# Designing a minibinder for hypoxanthine phosphoribosyltransferase

Hypoxanthine phosphoribosyltransferase is a purine salvage enzyme. The site considered here spans helices, strands and loops, mixing hydrophobic and charged residues.

Target sequence: MEHGIERVLISEQEIEAVVARLGREITAAYQSVEQLDLVVVGLLRGSFMFMADLVRQIKLPMVVDFLTVSSYGAGTVSSGNVKVVMDLDQSIEGKDILMVEDIIDTGHTFNKIIGLIRHRRPRSLKICTFLSKPSRRLVEVPIDFCGLTIPDEFACGYGLDHAQKYRNLPYVGVLEPALIKGQ

Starting 93-residue binder: DDDDDADAAARSAKFLQYVVDFLMFILNRGSKGSSSSSEQERYDRIAEEVRSRFEGKTITDELFDDVVDIIVDNAGDAEEAARRIIEAFDKYS

Here is the predicted structure of the unmutated complex.
């Protein structure tokens, strides 16, 4: 086990099973949509590993794209305002959008992103998250496909970093408590 | 120790594959539906160049963050993004 990791929260094998399940659920949800025009949108940065695995499990034609936002505040902690830093490549008006996130905790930033996307008038919008931390939730978020609900732990790995470390772990780990404070 | 080294090497190789997959998604954004076979061959060569440069090396989270910043700063120019990504990999060599 990697140094600084207290325990494995979600093993590599469990991740594989969860992603396969999500792929089946998403495929089933869109399979009967007439003239499906699916765009699967990942939120950078942490979602890139989950996206790569997930899109290979969705058995539908799709366009893969990415969106980058910043939590823009006037030199303070996040206010929930967002600015699009890298936008989608094409118009999504009239298309079927699946937004993909690595983890939803408070829901503030993600709820703002949902609003921005809805304003562009897609035909449909559904939300997939690999992880959900409902104990941290401050705003309702309509999650259509949820990988796992996790406790209020400092999780890292599988694209999630802590202080620019651990992103490359093939599993999700819990940080040792000593590394959390002042980090 | 030898087991730790083998595990680190396997983790590095797997992570490199995710980074290459991500790069291919970005390169194909601007040319989807209009991509020629020669353009796709070019993107494959860029991906192979990245893979070759980091064979047996560790991709740090700092390098990954730099790659994402390059992609974001050059979102409308996949070829410039690719050139700068290769330069970033050279810096971390």
């Amino acid at each position: 086990m990697e140094h600084g990791i207290e325990r494995v929260l979600i093993s590599e094998q469990e991740i594989e099973a969860v992603v396969a399940r999500l792929g089946r659920e998403i495929t089933a949800a869109y399979q009967s949509v007439e003239q499906l025009d699916l765009v699967v949108v990942g939120l950078l940065r942490g979602s890139f590993m989950f996206m790569a695995d997930l899109v290979r499990q969705i058995k539908l034609p799709m366009v893969v794209d990415f969106l980058t936002v910043s939590s823009y505040g006037a030199g303070t902690v996040s206010s929930g305002n967002v600015k699009v830093v890298m936008d989608l490549d094409q118009s999504i008006e009239g298309k079927d959008i699946l937004m993909v996130e690595d983890i939803i905790d408070t829901g503030h930033t993600f709820n703002k992103i949902i609003g921005l996307i809805r304003h562009r008038r897609p035909r449909s919008l559904k939300i997939c998250t690999f992880l959900s931390k409902p104990s941290r939730r401050l705003v309702e978020v309509p999650i259509d496909f949820c990988g796992l609900t996790i406790p209020d732990e400092f999780a890292c790995g599988y694209g999630l970093d802590h202080a620019q470390k651990y992103r490359n772990l093939p599993y999700v780990g819990v940080l040792e408590p000593a590394l959390i404070k002042g980090q | 120790d030898d087991d730790d080294d083998a595990d680190a090497a396997a983790r590095s190789a797997k992570f490199l594959q995710y980074v290459v997959d991500f790069l291919m998604f970005i390169l194909n954004r601007g040319s989807k539906g209009s991509s020629s076979s020669s353009e796709q061959e070019r993107y494959d060569r860029i991906a192979e160049e990245v893979r070759s440069r980091f064979e047996g090396k560790t991709i740090t989270d700092e390098l990954f963050d730099d790659v994402v910043d390059i992609i974001v700063d050059n979102a409308g120019d996949a070829e410039e993004a690719a050139r700068r990504i290769i330069e970033a990999f050279d810096k971390y060599s």

Every structure and binding outcome here comes from computation rather than experiment. Each variant is made from, and compared with, the best design so far. Mutations always refer to the binder.

## Variant 1

Problem: Categorise p.Arg29Gln: is it predicted to be affinity-enhancing, affinity-reducing or affinity-neutral?

Solution: Strongly affinity-reducing, by prediction. The binder's loop residue Arg29 forms a salt bridge with target Asp65, hydrogen-bonds to the target's Asp87 backbone and rests against its Asp89. With glutamine, no reliable pose emerges, suggesting that this acidic patch needs a positive partner.

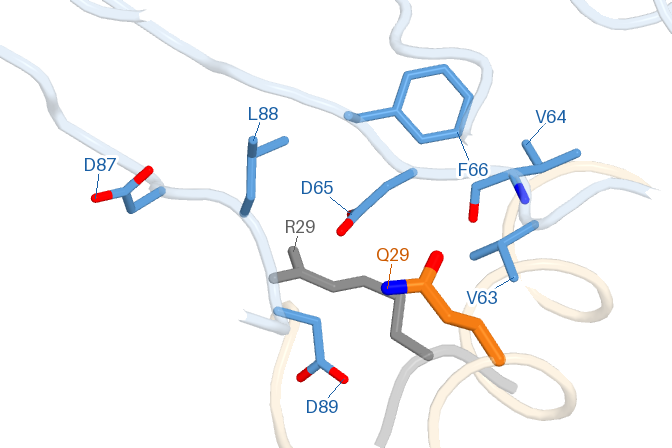
p.Arg29Gln overlaid on the earlier pose, with the old side chain gray, the new orange, and target residues including Asp65, Asp87 and Asp89 blue. Throughout, dashed lines are the polar contacts of just the one model drawn; a bond that most other predictions lack is treated as absent in the text.

## Variant 2

Problem: How does p.Phe25Met affect the bound state?

Solution: The modelled bound state is stabilised, and the mutation is kept. In binder helix 1, Phe25 touches target Ala52, Val55, Val64 and Phe66; methionine trades Val55 for Met51. Binder Gly30 gains a backbone hydrogen bond to target Val64, although binder Tyr18 and Arg29 lose some packing. A flexible chain may fit this hydrophobic patch better than a ring.

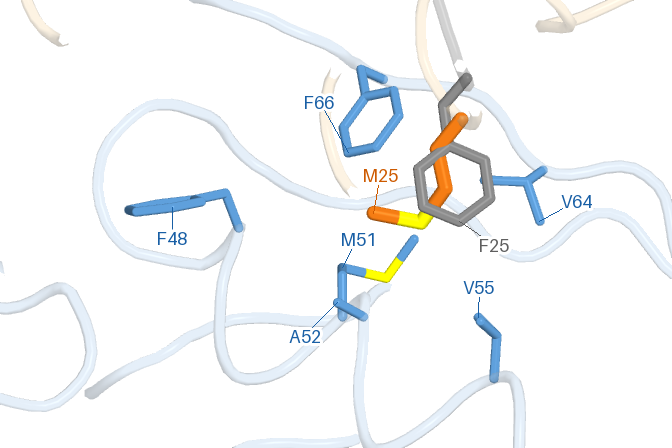
p.Phe25Met among target Met51, Ala52, Val55, Val64 and Phe66.

## Variant 3

Problem: Does p.Ala75Leu improve or worsen binding?

Solution: It greatly worsens predicted binding. Both side chains at this loop position touch target Met86, and the variant even adds salt bridges elsewhere, so the contacts do not explain the loss.

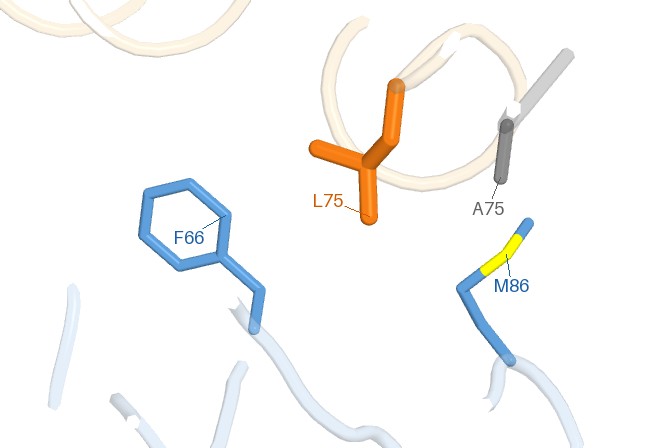
p.Ala75Leu near target Phe66 and Met86, with the old binder overlaid on the new pose.

## Variant 4

Problem: True or false: p.Ile26Phe changes binding very little.

Solution: True, as modelled. Ile26 in binder helix 1 sits against target Phe66, whereas phenylalanine only grazes Phe66 and Met86. New contacts from binder Arg29 and Lys32 may compensate. Isoleucine stays.

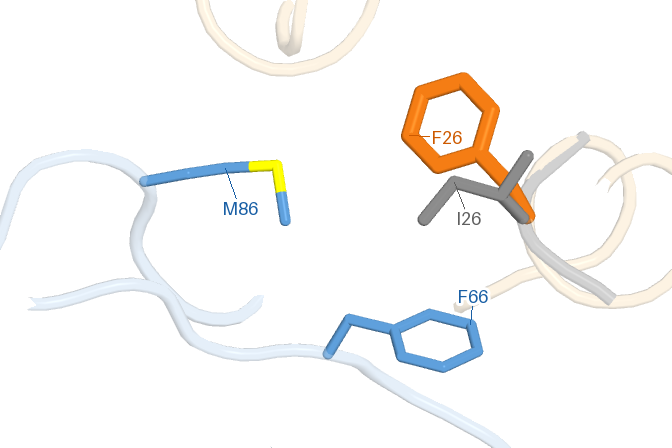
p.Ile26Phe beside target Phe66 and Met86.

## Variant 5

Problem: True or false: p.Arg29Gln weakens binding now that the binder carries Met25.

Solution: True; predicted binding is much weaker. Here arginine contacts target Asp65, Met86 and the Asp87 backbone. The shorter, uncharged glutamine cannot form the salt bridge, which may be why the binder's placement again becomes uncertain.

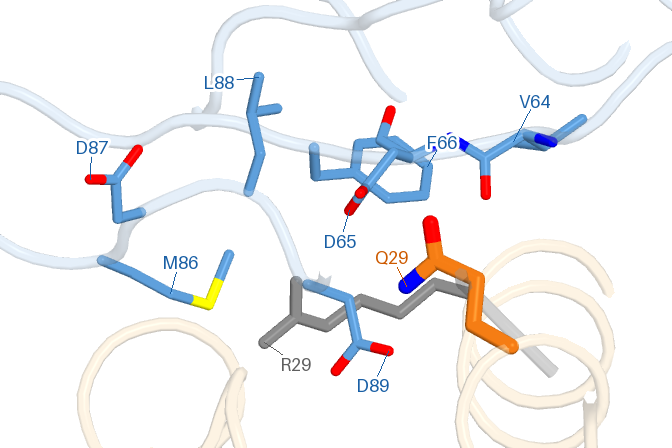
p.Arg29Gln overlaid on the earlier pose, near target Asp65, Met86 and Asp87.

## Variant 6

Problem: Categorise the effect of p.Glu39Ile on predicted affinity.

Solution: It is computed to be affinity-enhancing and is kept. Neither side chain at this helix 2 position steadily touches the target. Binder Arg29 regains packing against target Asp89, while binder Gly30 loses its backbone hydrogen bond. These shifts offer no clear explanation; the benefit may be indirect.

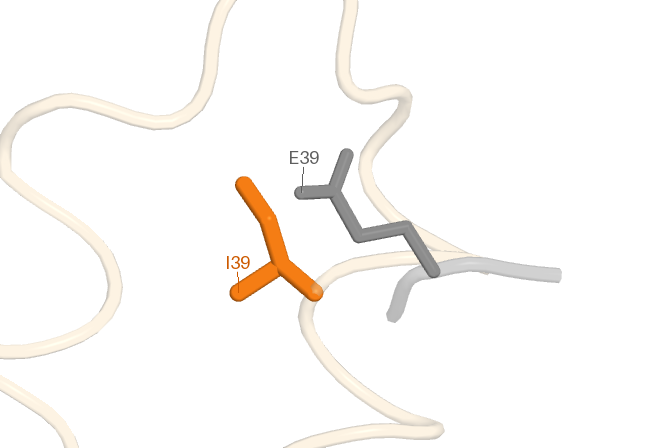
p.Glu39Ile with the old binder overlaid on the new pose and no target residue near enough to draw.

## Variant 7

Problem: How would you characterise the impact of p.Phe64Tyr on the bound state?

Solution: The modelled bound state is greatly destabilised. Phe64 in binder helix 3 lies against target Phe48 and Arg167, while the variant cannot be placed with confidence. The added hydroxyl may be hard to accommodate between these side chains.

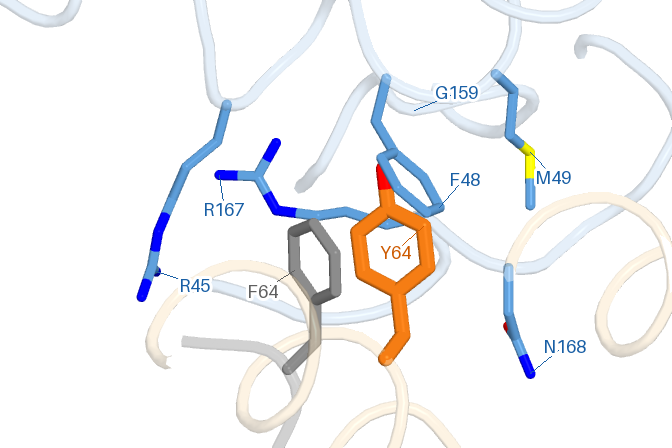
p.Phe64Tyr near target Phe48, Arg167 and Asn168.

## Variant 8

Problem: Can you tell whether p.Met25Leu improves or worsens binding?

Solution: Neither; the prediction looks neutral. Leucine preserves methionine's contacts with target Ala52, Val64 and Phe66, adds Val55, and restores binder Gly30's backbone hydrogen bond. The patch seems to accept either non-aromatic hydrophobic side chain. Methionine stays.

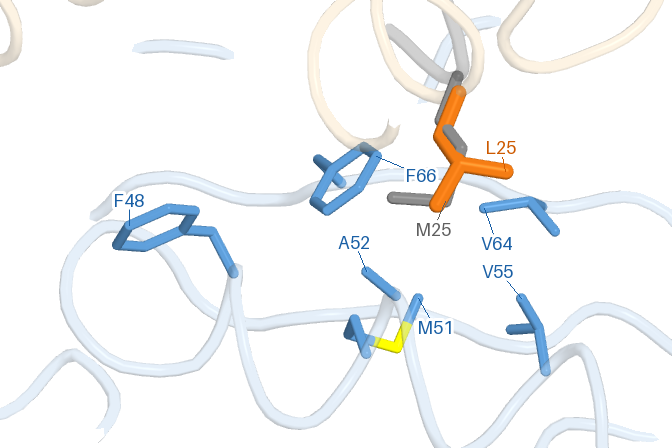
p.Met25Leu among target Ala52, Val55, Val64 and Phe66.

## Variant 9

Problem: True or false: p.Arg11Phe changes binding very little.

Solution: False; predicted binding deteriorates sharply. Arg11 in binder helix 1 pairs with target Glu2 and lies along target Asn168, Leu169 and Pro170. Phenylalanine yields no dependable pose, perhaps because a ring cannot replace that charge pairing.

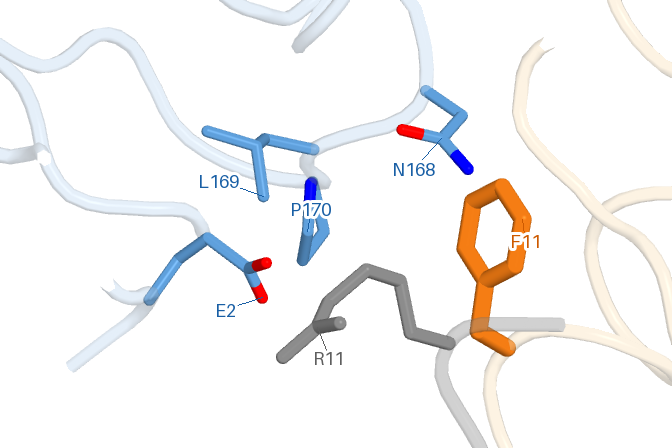
p.Arg11Phe near target Glu2, Asn168, Leu169 and Pro170.

## Variant 10

Problem: True or false: p.Phe15Asn, p.Asp61Tyr and p.Gly76Asn together weaken binding.

Solution: False; predicted binding strengthens, and all three are kept. In binder helix 3, Asp61 pairs with target Arg167 but sits near the like-charged target Asp161. Tyrosine removes both charge interactions, hydrogen-bonds to target Glu2 and lies along target Lys165, Tyr166, Asn168 and Leu169.

In binder helix 1, Asn15 retains only target Asn168, giving up Phe48, Met49 and Arg167. Binder loop position 76 makes no steady contact either way. Elsewhere, binder Ser31 gains hydrogen bonds to target Asp89, while binder Asp65 loses its salt bridge to target Arg45. Relief of repulsion may help, but no single mutation can be credited.

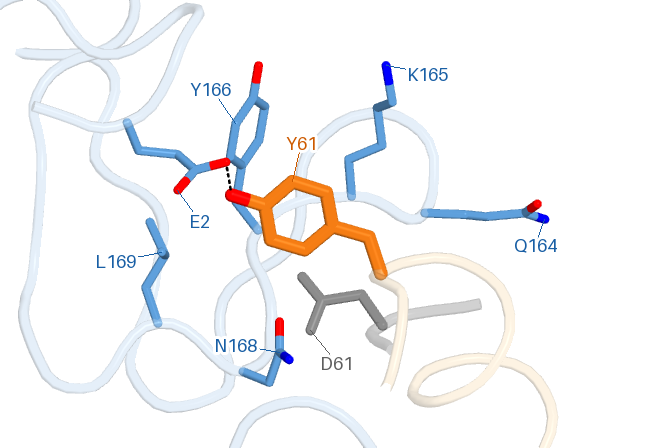
p.Asp61Tyr near target Glu2, Lys165, Tyr166 and Leu169, with the old binder overlaid on the new pose.

## Variant 11

Problem: Categorise the combined effect of p.Asp21Asn, p.Glu62Ile and p.Phe64His.

Solution: They are predicted to be strongly affinity-reducing. Beforehand, Asp21 in binder helix 1 forms a salt bridge with target Arg56. In binder helix 3, Glu62 grazes target Gln164 and Lys165, and Phe64 meets target Phe48, Arg167 and Asn168. No reliable pose remains; lost charge and poorer hydrophobic packing could both contribute.

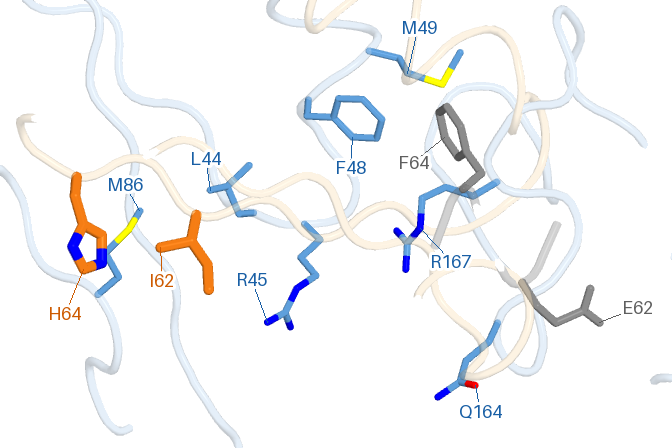
p.Phe64His and p.Glu62Ile overlaid on the earlier pose, near target Phe48, Gln164 and Arg167.

## Variant 12

Problem: How does p.Phe64Tyr affect the bound state of the present design?

Solution: The modelled bound state is destabilised. Tyrosine keeps contact with target Phe48 and Asn168 but loses Arg167, and binder Ser31 loses its hydrogen bonds to target Asp89. Again, the hydroxyl appears unwelcome.

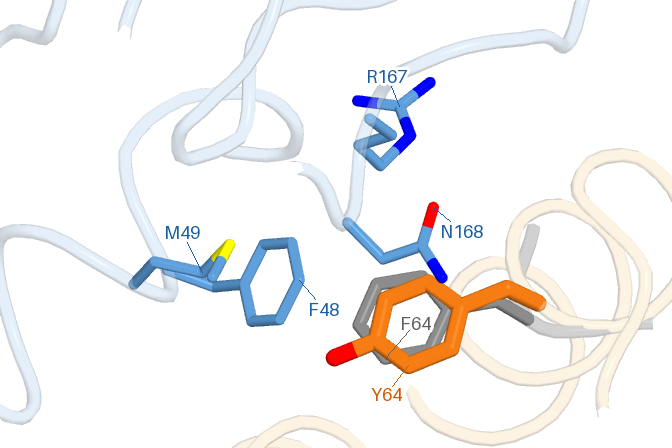
p.Phe64Tyr beside target Phe48, Met49, Arg167 and Asn168.

## Variant 13

Problem: Do p.Ile26Asn, p.Arg29Phe and p.Asp65Leu together improve or worsen binding?

Solution: They greatly worsen predicted binding. They replace binder Ile26, which touches target Phe66, and remove the charges behind two salt bridges: binder Arg29 with target Asp65, and binder Asp65 (helix 3) with target Arg167. The pose becomes uncertain, and any of these changes could be responsible.

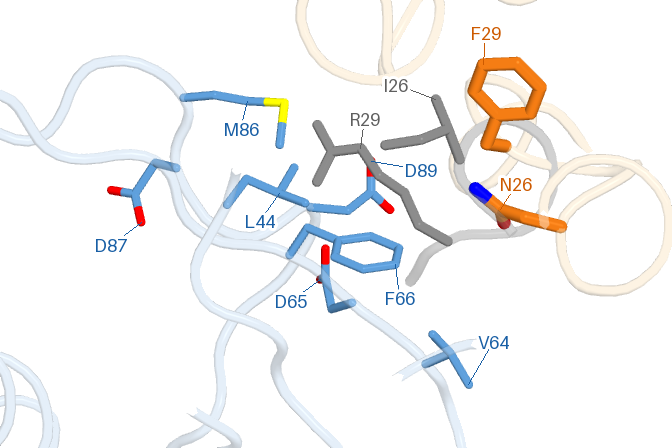
p.Arg29Phe and p.Ile26Asn overlaid on the earlier pose, near target Asp65, Phe66 and Asp87.

## Variant 14

Problem: True or false: p.Asn28Gln changes binding very little.

Solution: True, by prediction. Asn28 in binder helix 1 only brushes target Val64, and glutamine makes no lasting contact, so little seems at stake. Asparagine stays.

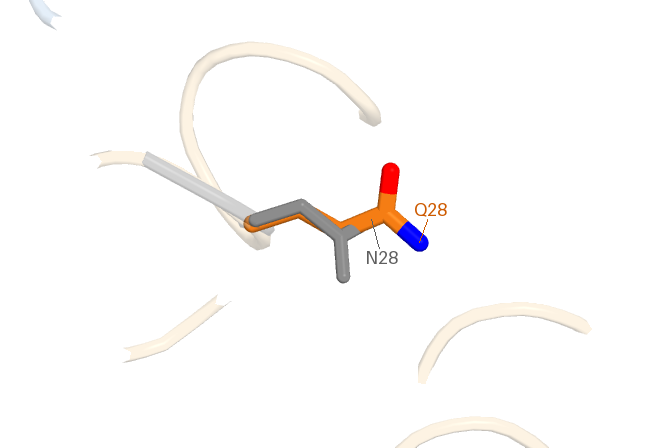
p.Asn28Gln, with no target residue near enough to draw.

## Variant 15

Problem: True or false: p.Ala75Leu weakens binding in the present design.

Solution: True; predicted binding is weaker. Alanine skims target Met86, while leucine presses against both Met86 and Leu44. Binder Asp69, however, loses packing against target Arg45. Extra bulk may disturb the binder's fit, though the cause is unclear.

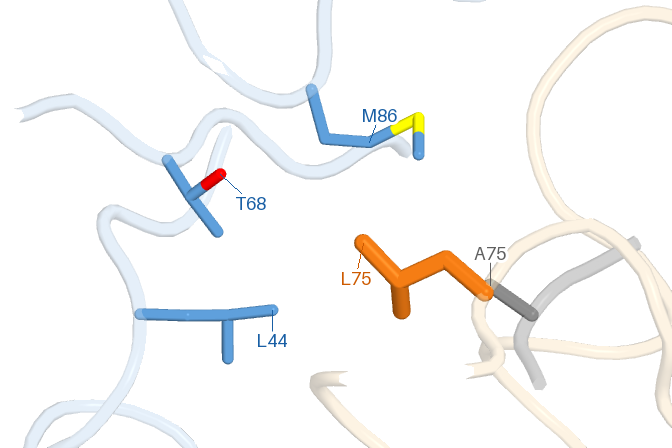
p.Ala75Leu near target Leu44, Thr68 and Met86.

## The resulting design

Variant 10 is the overall best, with predicted binding far better than the starting design's. It carries p.Phe15Asn, p.Phe25Met, p.Glu39Ile, p.Asp61Tyr and p.Gly76Asn.

Final sequence: DDDDDADAAARSAKNLQYVVDFLMMILNRGSKGSSSSSIQERYDRIAEEVRSRFEGKTITYELFDDVVDIIVDNANDAEEAARRIIEAFDKYS

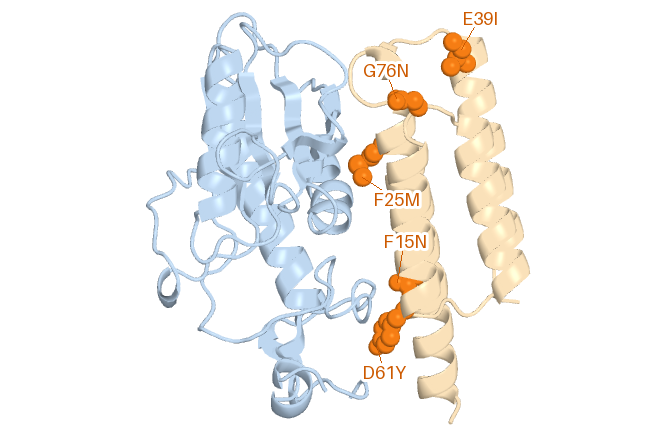
The final complex, with the target pale blue, the binder pale orange and side chains that differ from the start as orange spheres.

## What this target wants

The predictions favor a hydrophobic centre, with binder Tyr18, Phe22, Met25, Ile26 and Phe64 covering target Phe48, Met49, Ala52 and Phe66. Methionine or leucine suits binder position 25, and phenylalanine suits position 64.

Around that centre, they favor complementary charges, most clearly binder Arg29 against target Asp65. Binder Lys14, Asp21, Asp65 and Asp69 also pair with target Glu12, Arg56, Arg167 and Arg45, respectively, though none is tested alone. Binder Ile39 is favored without direct contact, while Tyr61 is supported only together with Asn15 and Asn76.

On the binder, the predictions argue against removing the charge at 29, replacing Arg11 with phenylalanine, placing a more polar ring at 64, or enlarging Ala75 to leucine.